A binder for this site on small ribosomal subunit protein bS6 had to satisfy two kinds of chemistry at once. The target's strands presented methionines, valines and a tryptophan right beside acidic side chains and polar backbone groups, with a charge-rich helix alongside. The problem was to cover the greasy parts without stripping water from polar groups and leaving them unpaired.

Target sequence: MPISPQGGEKMLKYEVMVILDAALEEAQKESTIEAVKGIIAQDGEVSNVDVWGTRKLAYPIQKKREGYYAVIEFTASPELPKELDRRLKISENVMRHMIVKKDEK

Starting nanobody (VHH): QVQLVESGGALVQPGGSLRLSCAASGFTFSDYSMRWYRQAPGKEREWVAGILSSFGLISYEDSVKGRFTISRDDARNTVYLQMNSLKPEDTAVYYCAKKVPGPGYSGEFYWGQGTQVTVSS

Folding the sequences together gives this model.
């Protein structure tokens, strides 16, 4: 039987949903999502990016009625989501984000 | 292998209702968002509705909002589209779709073979 890596970090599955300003240029939307992936890649691994595009908001954010939605699935140690949350709270291009832990084996 | 099988399409009169089903297999259904698209003759395939696996987000294309309801039953690996107040403009082949997992900004979808909905007096 293969032996699991010893002393390795415990890696859990997460998703982050980001809502960007729909008025951003397409290149800036993509670069913002790439920046989020870059933060995750410091201590985790992105497995999926699911772009939903521009959607109407259930309520206005920053007086806007639309947002550009994307969901990023990743694995990481539990400390990474905390750092990701901190970084996204101060990002100018991300109007809102949500991070959830997936209970998946 | 991923399989998506739509059913429930029929001929109905304007104002009628239909419920479409999409049976999914070959993946852990509860982990993935699901979408409905439709394609009318001579038109491009267009997004109709989506339901995320997380976050509680359900979203609709403007022309169907208030008339169509997407739902899922994770125990049955099935996504549904309840269509009420049907109009001739809703005539199309309806497809369910699942994104092919990948880390890239753009991506592909798995598609079912579709189910024909015809709204005609």
């Amino acid at each position: 039987m293969p032996i699991s890596p010893q002393g390795g970090e415990k890696m859990l599955k997460y998703e982050v949903m980001v809502i960007l300003d729909a008025a951003l240029e397409e290149a800036q939307k993509e670069s913002t999502i790439e920046a989020v992936k870059g933060i995750i890649a410091q201590d985790g691994e992105v497995s999926n990016v699911d772009v939903w595009g521009t959607r109407k908001l259930a309520y206005p954010i920053q007086k806007k009625r639309e947002g550009y939605y994307a969901v990023i699935e990743f694995t990481a140690s539990p400390e990474l989501p905390k750092e990701l949350d901190r970084r996204l709270k101060i990002s100018e291009n991300v109007m809102r984000h949500m991070i959830v832990k997936k209970d998946e084996k | 292998q991923v399989q998506l099988v739509e059913s429930g399409g029929a001929l109905v009169q304007p104002g009628g209702s239909l419920r479409l089903s999409c049976a999914a297999s070959g993946f852990t259904f509860s982990d993935y968002s699901m979408r409905w698209y439709r394609q009318a003759p001579g038109k491009e395939r267009e997004w109709v509705a989506g339901i995320l696996s997380s976050f509680g987000l359900i979203s609709y294309e403007d022309s169907v909002k208030g008339r169509f309801t997407i739902s899922r039953d994770d125990a049955r690996n099935t996504v549904y589209l309840q269509m009420n107040s049907l109009k001739p403009e809703d005539t199309a082949v309806y497809y369910c779709a699942k994104k092919v997992p990948g880390p890239g900004y753009s991506g592909e979808f798995y598609w079912g073979q579709g189910t024909q909905v015809t709204v005609s007096s």

The structures and binding effects described here, however plausible, were computed and not measured. Residues are numbered sequentially along each chain, not by an antibody scheme.

In the starting model, the binder's CDR1 and CDR2 lay against the target's strands around W52 and M17, while CDR3 ran along target N48 and V49 and reached the helix. Each mutant was made from the best design so far, called the template, and compared with it.

## Mutant 1

The binder was changed by R35G/F55W/Y105F, and predicted binding was severely impaired. In the template, R35 in CDR1 formed a salt bridge with target D50 and leaned on W52. F55 in CDR2 covered a largely hydrophobic target patch of E15, V16, M17, V71, M98 and V100. Y105 in CDR3 rested against target E30, I33 and V51 and hydrogen-bonded to Y68. The mutant could not be placed reliably, so the lost charge, larger ring and missing hydroxyl all remained suspects.

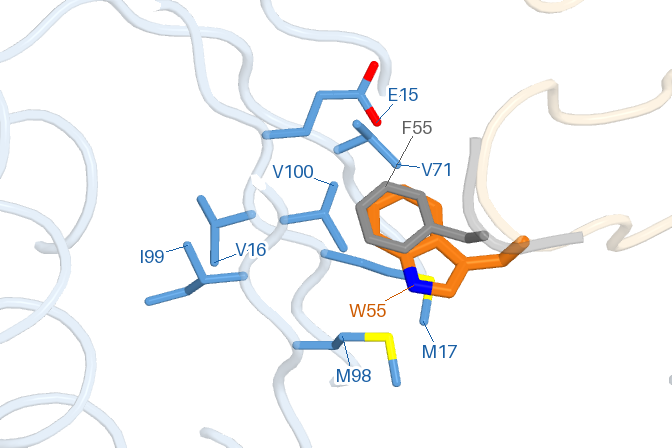
F55W near target M17, V71, M98 and V100, with the old side chain gray, the new one orange and target residues blue. Throughout, dashed lines are the polar contacts of just the one model drawn; the text goes by what most predictions agree on, which may be fewer bonds.

## Mutant 2

The pair D31S/I58T underperformed the template in predicted binding. Position 31 in CDR1 kept its backbone hydrogen bond to target K102, and position 58 in CDR2 had no lasting contact before or after. Elsewhere, binder F55 lost touch with target V16 and V71, and binder Y105 traded its hydrogen bond to target Y68 for one to the E30 backbone. This suggested a shift in seating, attributable to neither edit alone.

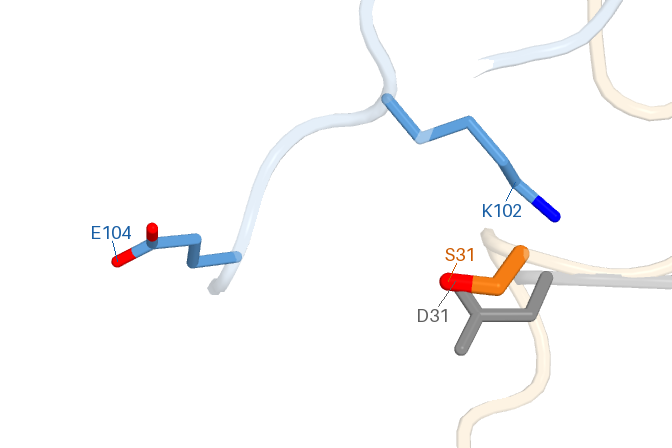
D31S beside target K102 and E104.

## Mutant 3

After V100G/S106T, the binder was expected to bind far more loosely. Both positions lay in CDR3, where V100 had only grazed target N48 and S106 had made no steady contact, so lost contacts did not explain the result. No dependable complex emerged. Glycine may have loosened the loop, or the branched threonine may have altered its shape.

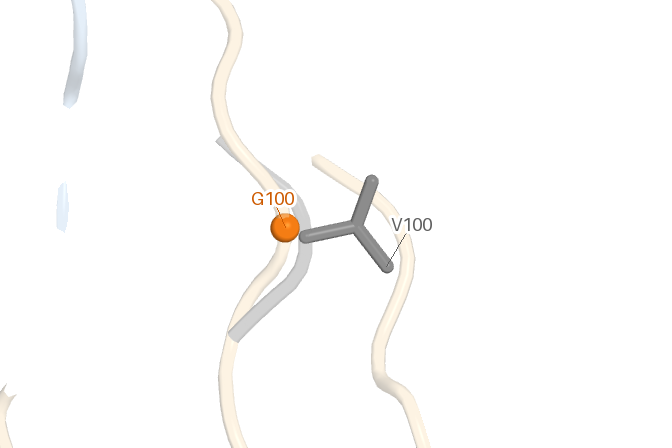
V100G, with no target residue near enough to draw.

## Mutant 4

Relative to the template, D31T/K99S/G102I greatly weakened the modelled association. In CDR3, K99 had hydrogen-bonded to target N48 and the V49 backbone while lying against D50, and G102 had bonded to the same two partners through its own backbone. Binder D31 had held target K102 by a backbone bond. The mutant's placement was uncertain, but serine was probably too short to replace lysine, and isoleucine may have crowded the backbone pairing.

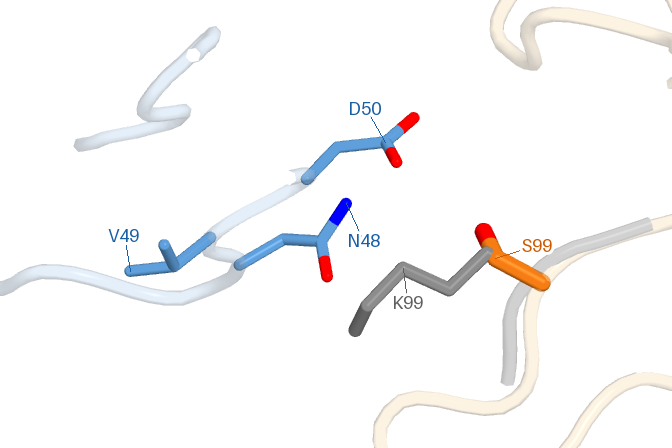
K99S laid onto the template's pose, by target N48, V49 and D50.

## Mutant 5

The computed outcome of D31S/S53K/F55N was a strongly destabilized complex, with no clear binding mode. Asparagine put a small polar amide where binder F55 had covered the target's methionines and valines, a plausible cause. However, S53 in CDR2 had brushed target E15 and K102, so lysine also added a charge between two charged neighbors, and D31S had already appeared in a poorer mutant.

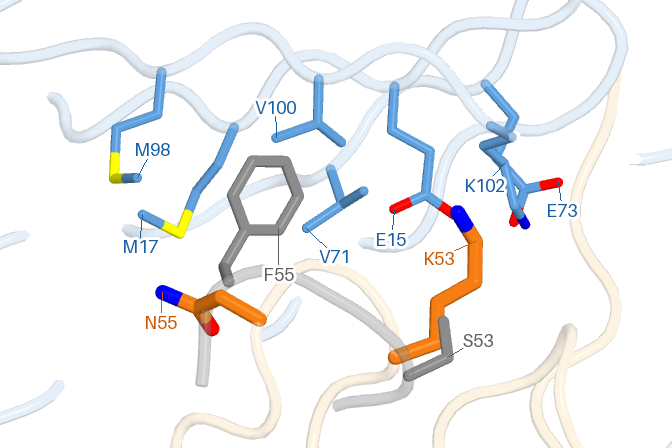
F55N and S53K laid onto the template's pose, near target E15, M17, M98 and K102.

## Mutant 6

Bearing I51V/K99I, the binder was predicted to bind much less strongly, and its position on the target was unresolved. I51 in CDR2 had made only glancing contact with target W52, and valine was a conservative replacement. K99I seemed the likelier cause, since a hydrocarbon side chain could not supply lysine's hydrogen bonds to target N48 and V49.

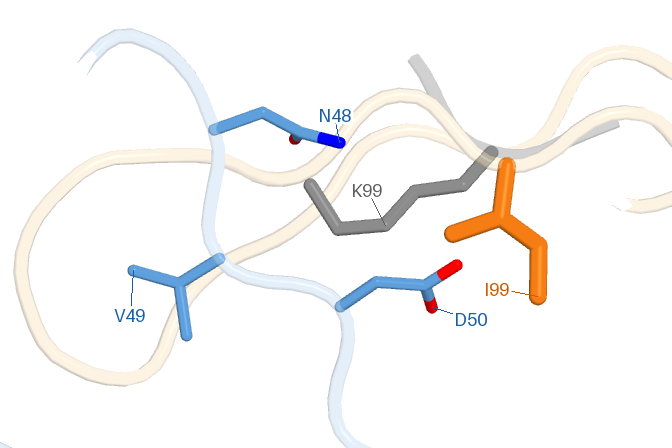
K99I laid onto the template's pose, by target N48, V49 and D50.

## Mutant 7

The edits R35Q/G102V brought a large impairment in predicted binding and left no trustworthy pose. Glutamine removed the charge that had paired with target D50. Valine added a branched side chain where the binder's backbone had met target N48 and V49. Either change could have been responsible.

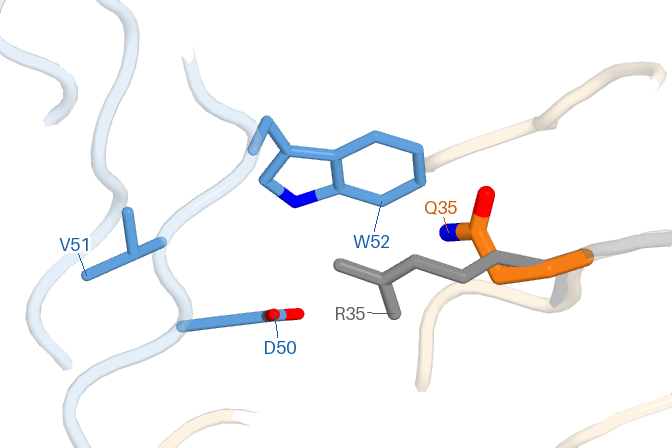
R35Q laid onto the template's pose, by target D50, V51 and W52.

## Mutant 8

S54G/G102E fell far short of the template in the predictions, with no settled placement. Glycine removed the hydroxyl of S54 in CDR2, a residue that had hydrogen-bonded to target E15. Glutamate brought bulk and charge to the pairing with target N48 and V49. Binder position 102 increasingly appeared to need glycine's small size or backbone freedom, though it had not been edited alone.

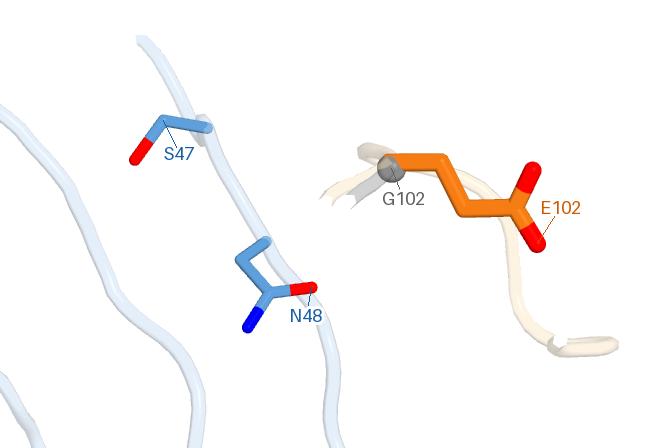
G102E next to target S47 and N48.

## Mutant 9

After Y32H/I51V/P103I, the binder was expected to bind tighter, and this mutant became the template. I103 in CDR3 kept proline's backbone hydrogen bond to target K37 and added packing against V46 and S47. Position 32 in CDR1 still had no regular contact, V51 still only skimmed target W52, and binder L57 moved from target Y69 to M17. The extra surface covered by isoleucine was the most direct explanation, although no edit was isolated. Carrying I51V without apparent harm also pointed back to K99I in mutant 6.

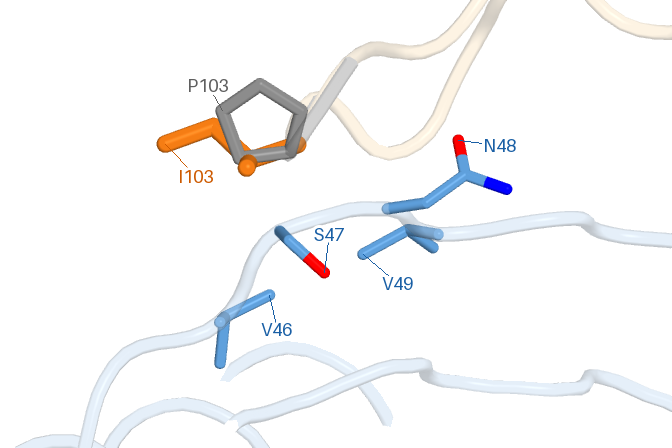
P103I alongside target V46, S47, N48 and V49.

## Mutant 10

Relative to the new template, R35Q weakened the predicted association. Glutamine still lay against target W52, but the salt bridge to D50 was gone, as was the bond from binder K99 to target N48. New contacts from binder L52 to target V71, and from binder S59 and D62 to target K56, did not compensate. This single edit suggested that arginine's charge mattered beyond its packing.

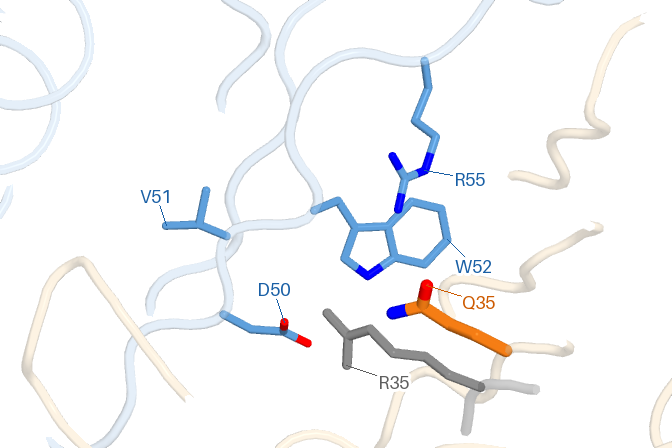
R35Q among target D50, V51, W52 and R55.

## Mutant 11

D31G/K99T/I103S sharply destabilized the modelled complex, leaving its arrangement in doubt. Threonine probably lacked the reach for lysine's bonds to target N48 and V49, and serine offered little to replace isoleucine against V46 and S47. Glycine at binder position 31 could in principle have kept the backbone bond to target K102, but may have made CDR1 more mobile.

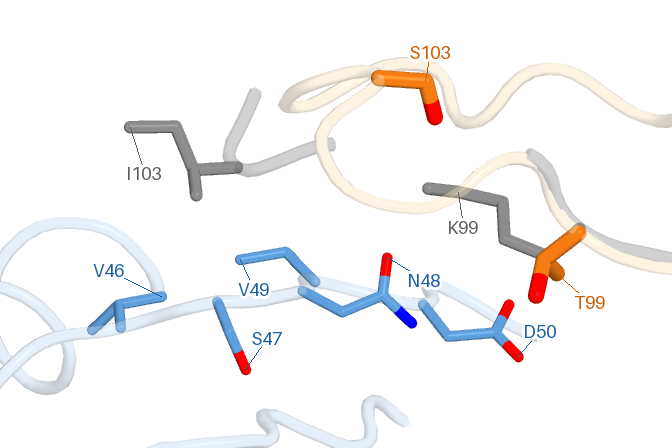
I103S and K99T laid onto the template's pose, along target V46 to D50.

## Mutant 12

With K99S/I103S, the binder was computed to bind far less strongly and found no reliable seat. Binder D31 was untouched here, so the CDR3 edits sufficed. Two short serines apparently could not reproduce the hydrogen bonding and packing that lysine and isoleucine had provided along the target strand from V46 to D50.

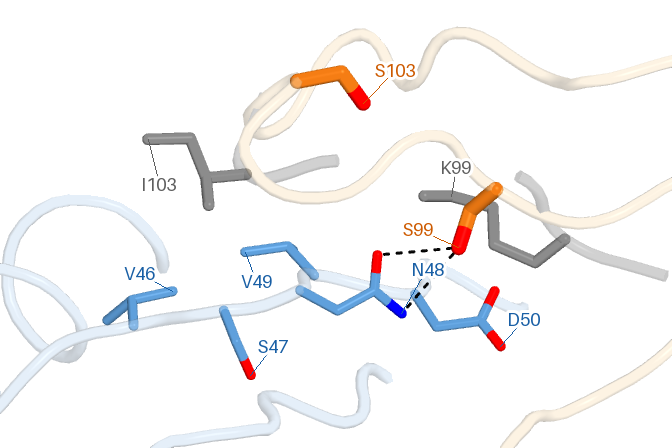
K99S and I103S along target V46 to D50.

## Mutant 13

The binder was changed by F55R/I103A, and a steep drop in predicted binding followed. Arginine placed a charge where phenylalanine had covered target M17, M98 and the neighboring valines, while alanine trimmed the side chain that had met V46 and S47. No convincing pose resulted. Poorer nonpolar packing at either site was a reasonable explanation, even with acidic target E15 near the arginine.

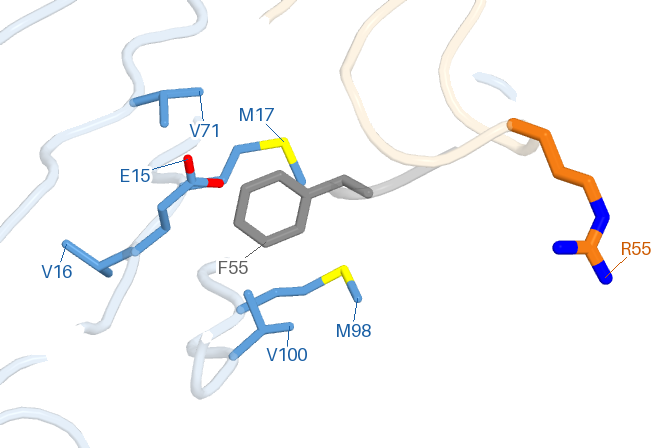
F55R laid onto the template's pose, near target E15, M17, V71 and M98.

## Mutant 14

The set G50W/S54D/G102N underperformed the template by a wide predicted margin and gave no well-defined complex. Binder G50 in CDR2 had just reached target W52, and tryptophan may have been too large there. Aspartate at binder position 54 may have repelled target E15, serine's former partner. Asparagine replaced the glycine paired with target N48 and V49.

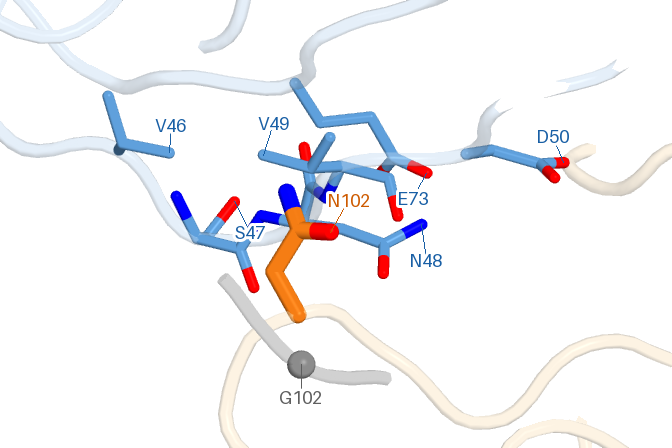
G102N laid onto the template's pose, near target V46 to D50 and E73.

## Mutant 15

After F29V/I58T, tighter binding was predicted, and both edits entered the template. Neither position 29 in CDR1 nor 58 in CDR2 held a steady target contact before or after, but binder S33 gained a hydrogen bond to target D50. The benefit was presumably indirect, perhaps through loop shape. I58T had also been part of the poorer mutant 2, so its own contribution remained unclear.

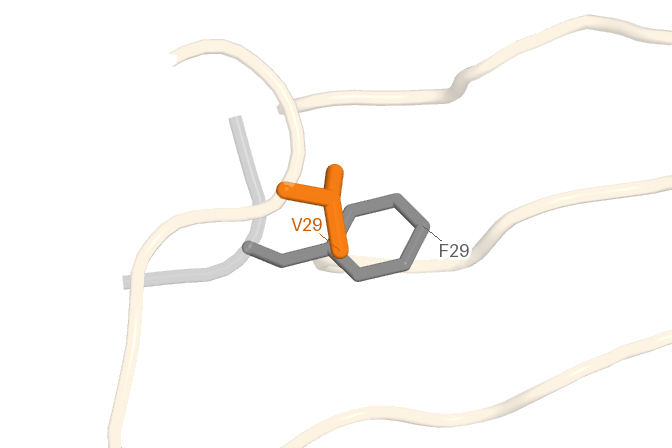
F29V, with no target residue close enough to show.

## Mutant 16

Compared with this template, R35I weakened the computed association. Isoleucine preserved the contact with target W52 but could not form the salt bridge to D50. A polar and a nonpolar replacement had now each kept the packing and still lost ground, supporting the inference that this spot favored a positive charge.

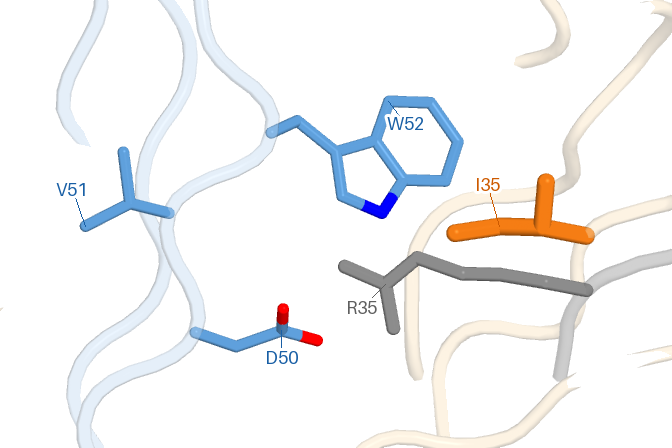
R35I beside target D50, V51 and W52.

## Mutant 17

The predicted outcome of D31S/S53G/I103S was a much less stable complex. Binder S103 lost both the packing against target V46 and S47 and the backbone bond to K37, suggesting that the side chain had helped position the loop. Binder S53 had been hydrogen-bonded to target E15 in this template, whereas glycine only grazed it. A salt bridge from framework D62 to target K56 also disappeared, while binder S31 kept its backbone bond to target K102.

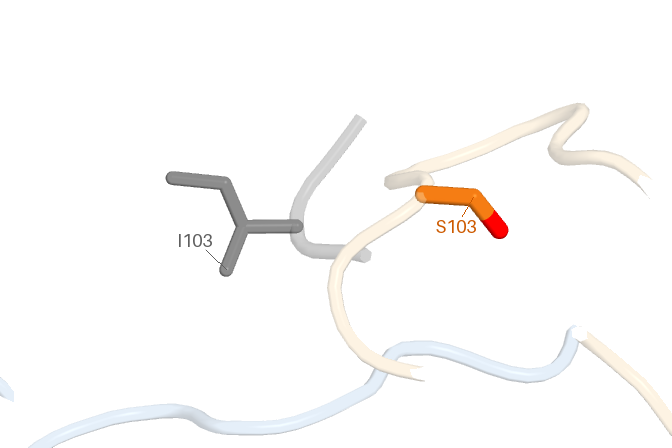
I103S with the old binder laid onto the new pose and no target residue near enough to draw.

## Mutant 18

Bearing S53I, the binder was predicted to bind more strongly, and the edit was carried forward. Isoleucine gave up serine's hydrogen bond to target E15 and made no persistent contact itself. Binder S33 also lost its bond to target D50. In exchange, binder R35 gained a hydrogen bond to the target V51 backbone, and binder Y105 gained one to target E26. The edit may have adjusted the seating in favor of these anchors.

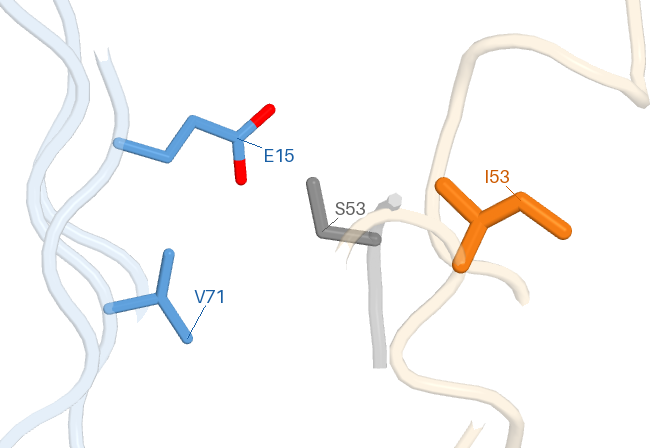
S53I with target E15 and V71.

## Mutant 19

The single edit P101L caused a large impairment in predicted binding. P101 in CDR3 had scarcely touched target N48, so its contacts did not account for the loss of a credible pose. Proline's ring restricts the backbone, and it may have held binder K99 and G102 in register with the target strand.

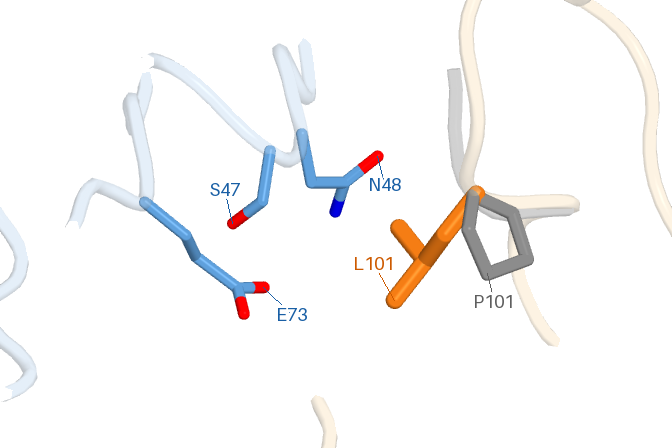
P101L laid onto the template's pose, near target S47, N48 and E73.

## The resulting design and the target's preferences

The best design was mutant 18, which carried F29V/Y32H/I51V/S53I/I58T/P103I. It was predicted to bind far better than the start, and its interface was modelled with confidence.

Final sequence: QVQLVESGGALVQPGGSLRLSCAASGFTVSDHSMRWYRQAPGKEREWVAGVLISFGLTSYEDSVKGRFTISRDDARNTVYLQMNSLKPEDTAVYYCAKKVPGIGYSGEFYWGQGTQVTVSS

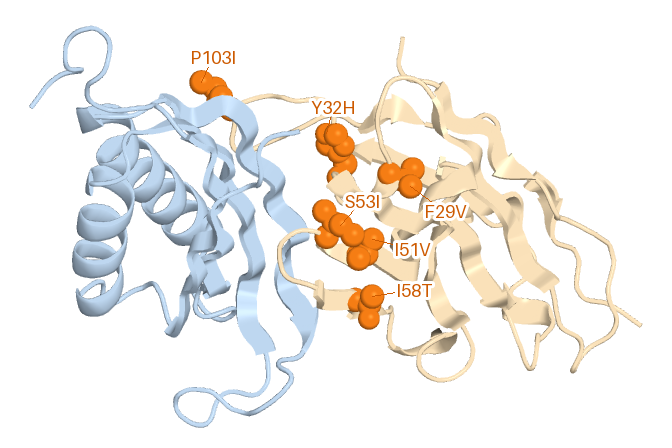
The whole final complex, with the target pale blue, the binder pale orange and side chains that differ from the start as orange spheres.

The predictions favored a CDR3 fitted closely to the target strand from V46 to D50. That meant lysine at binder position 99 for long-reaching hydrogen bonds, proline at 101, glycine at 102 for backbone pairing and isoleucine at 103 for packing. Binder Y105 spanned the target's helix and strands, hydrogen-bonding to E26 and Y68.

They also favored arginine at binder position 35, opposite target D50, with binder S33 and L52 joining it around target W52. Binder F55 and L57 supplied nonpolar cover around target M17, and binder S54 gave target E15 a small, neutral partner. Framework W47 and D62 met target R55 and K56.

The clearest things to avoid, each shown by single edits, were uncharged replacements for binder R35 and leucine in place of P101. Replacing binder K99, enlarging G102, shrinking I103 or making F55 polar also went with much poorer predictions, though always alongside other edits. Predicted gains came with the polar anchors and F55 intact, from mutants that added packing beside them or changed loop positions with little lasting contact of their own.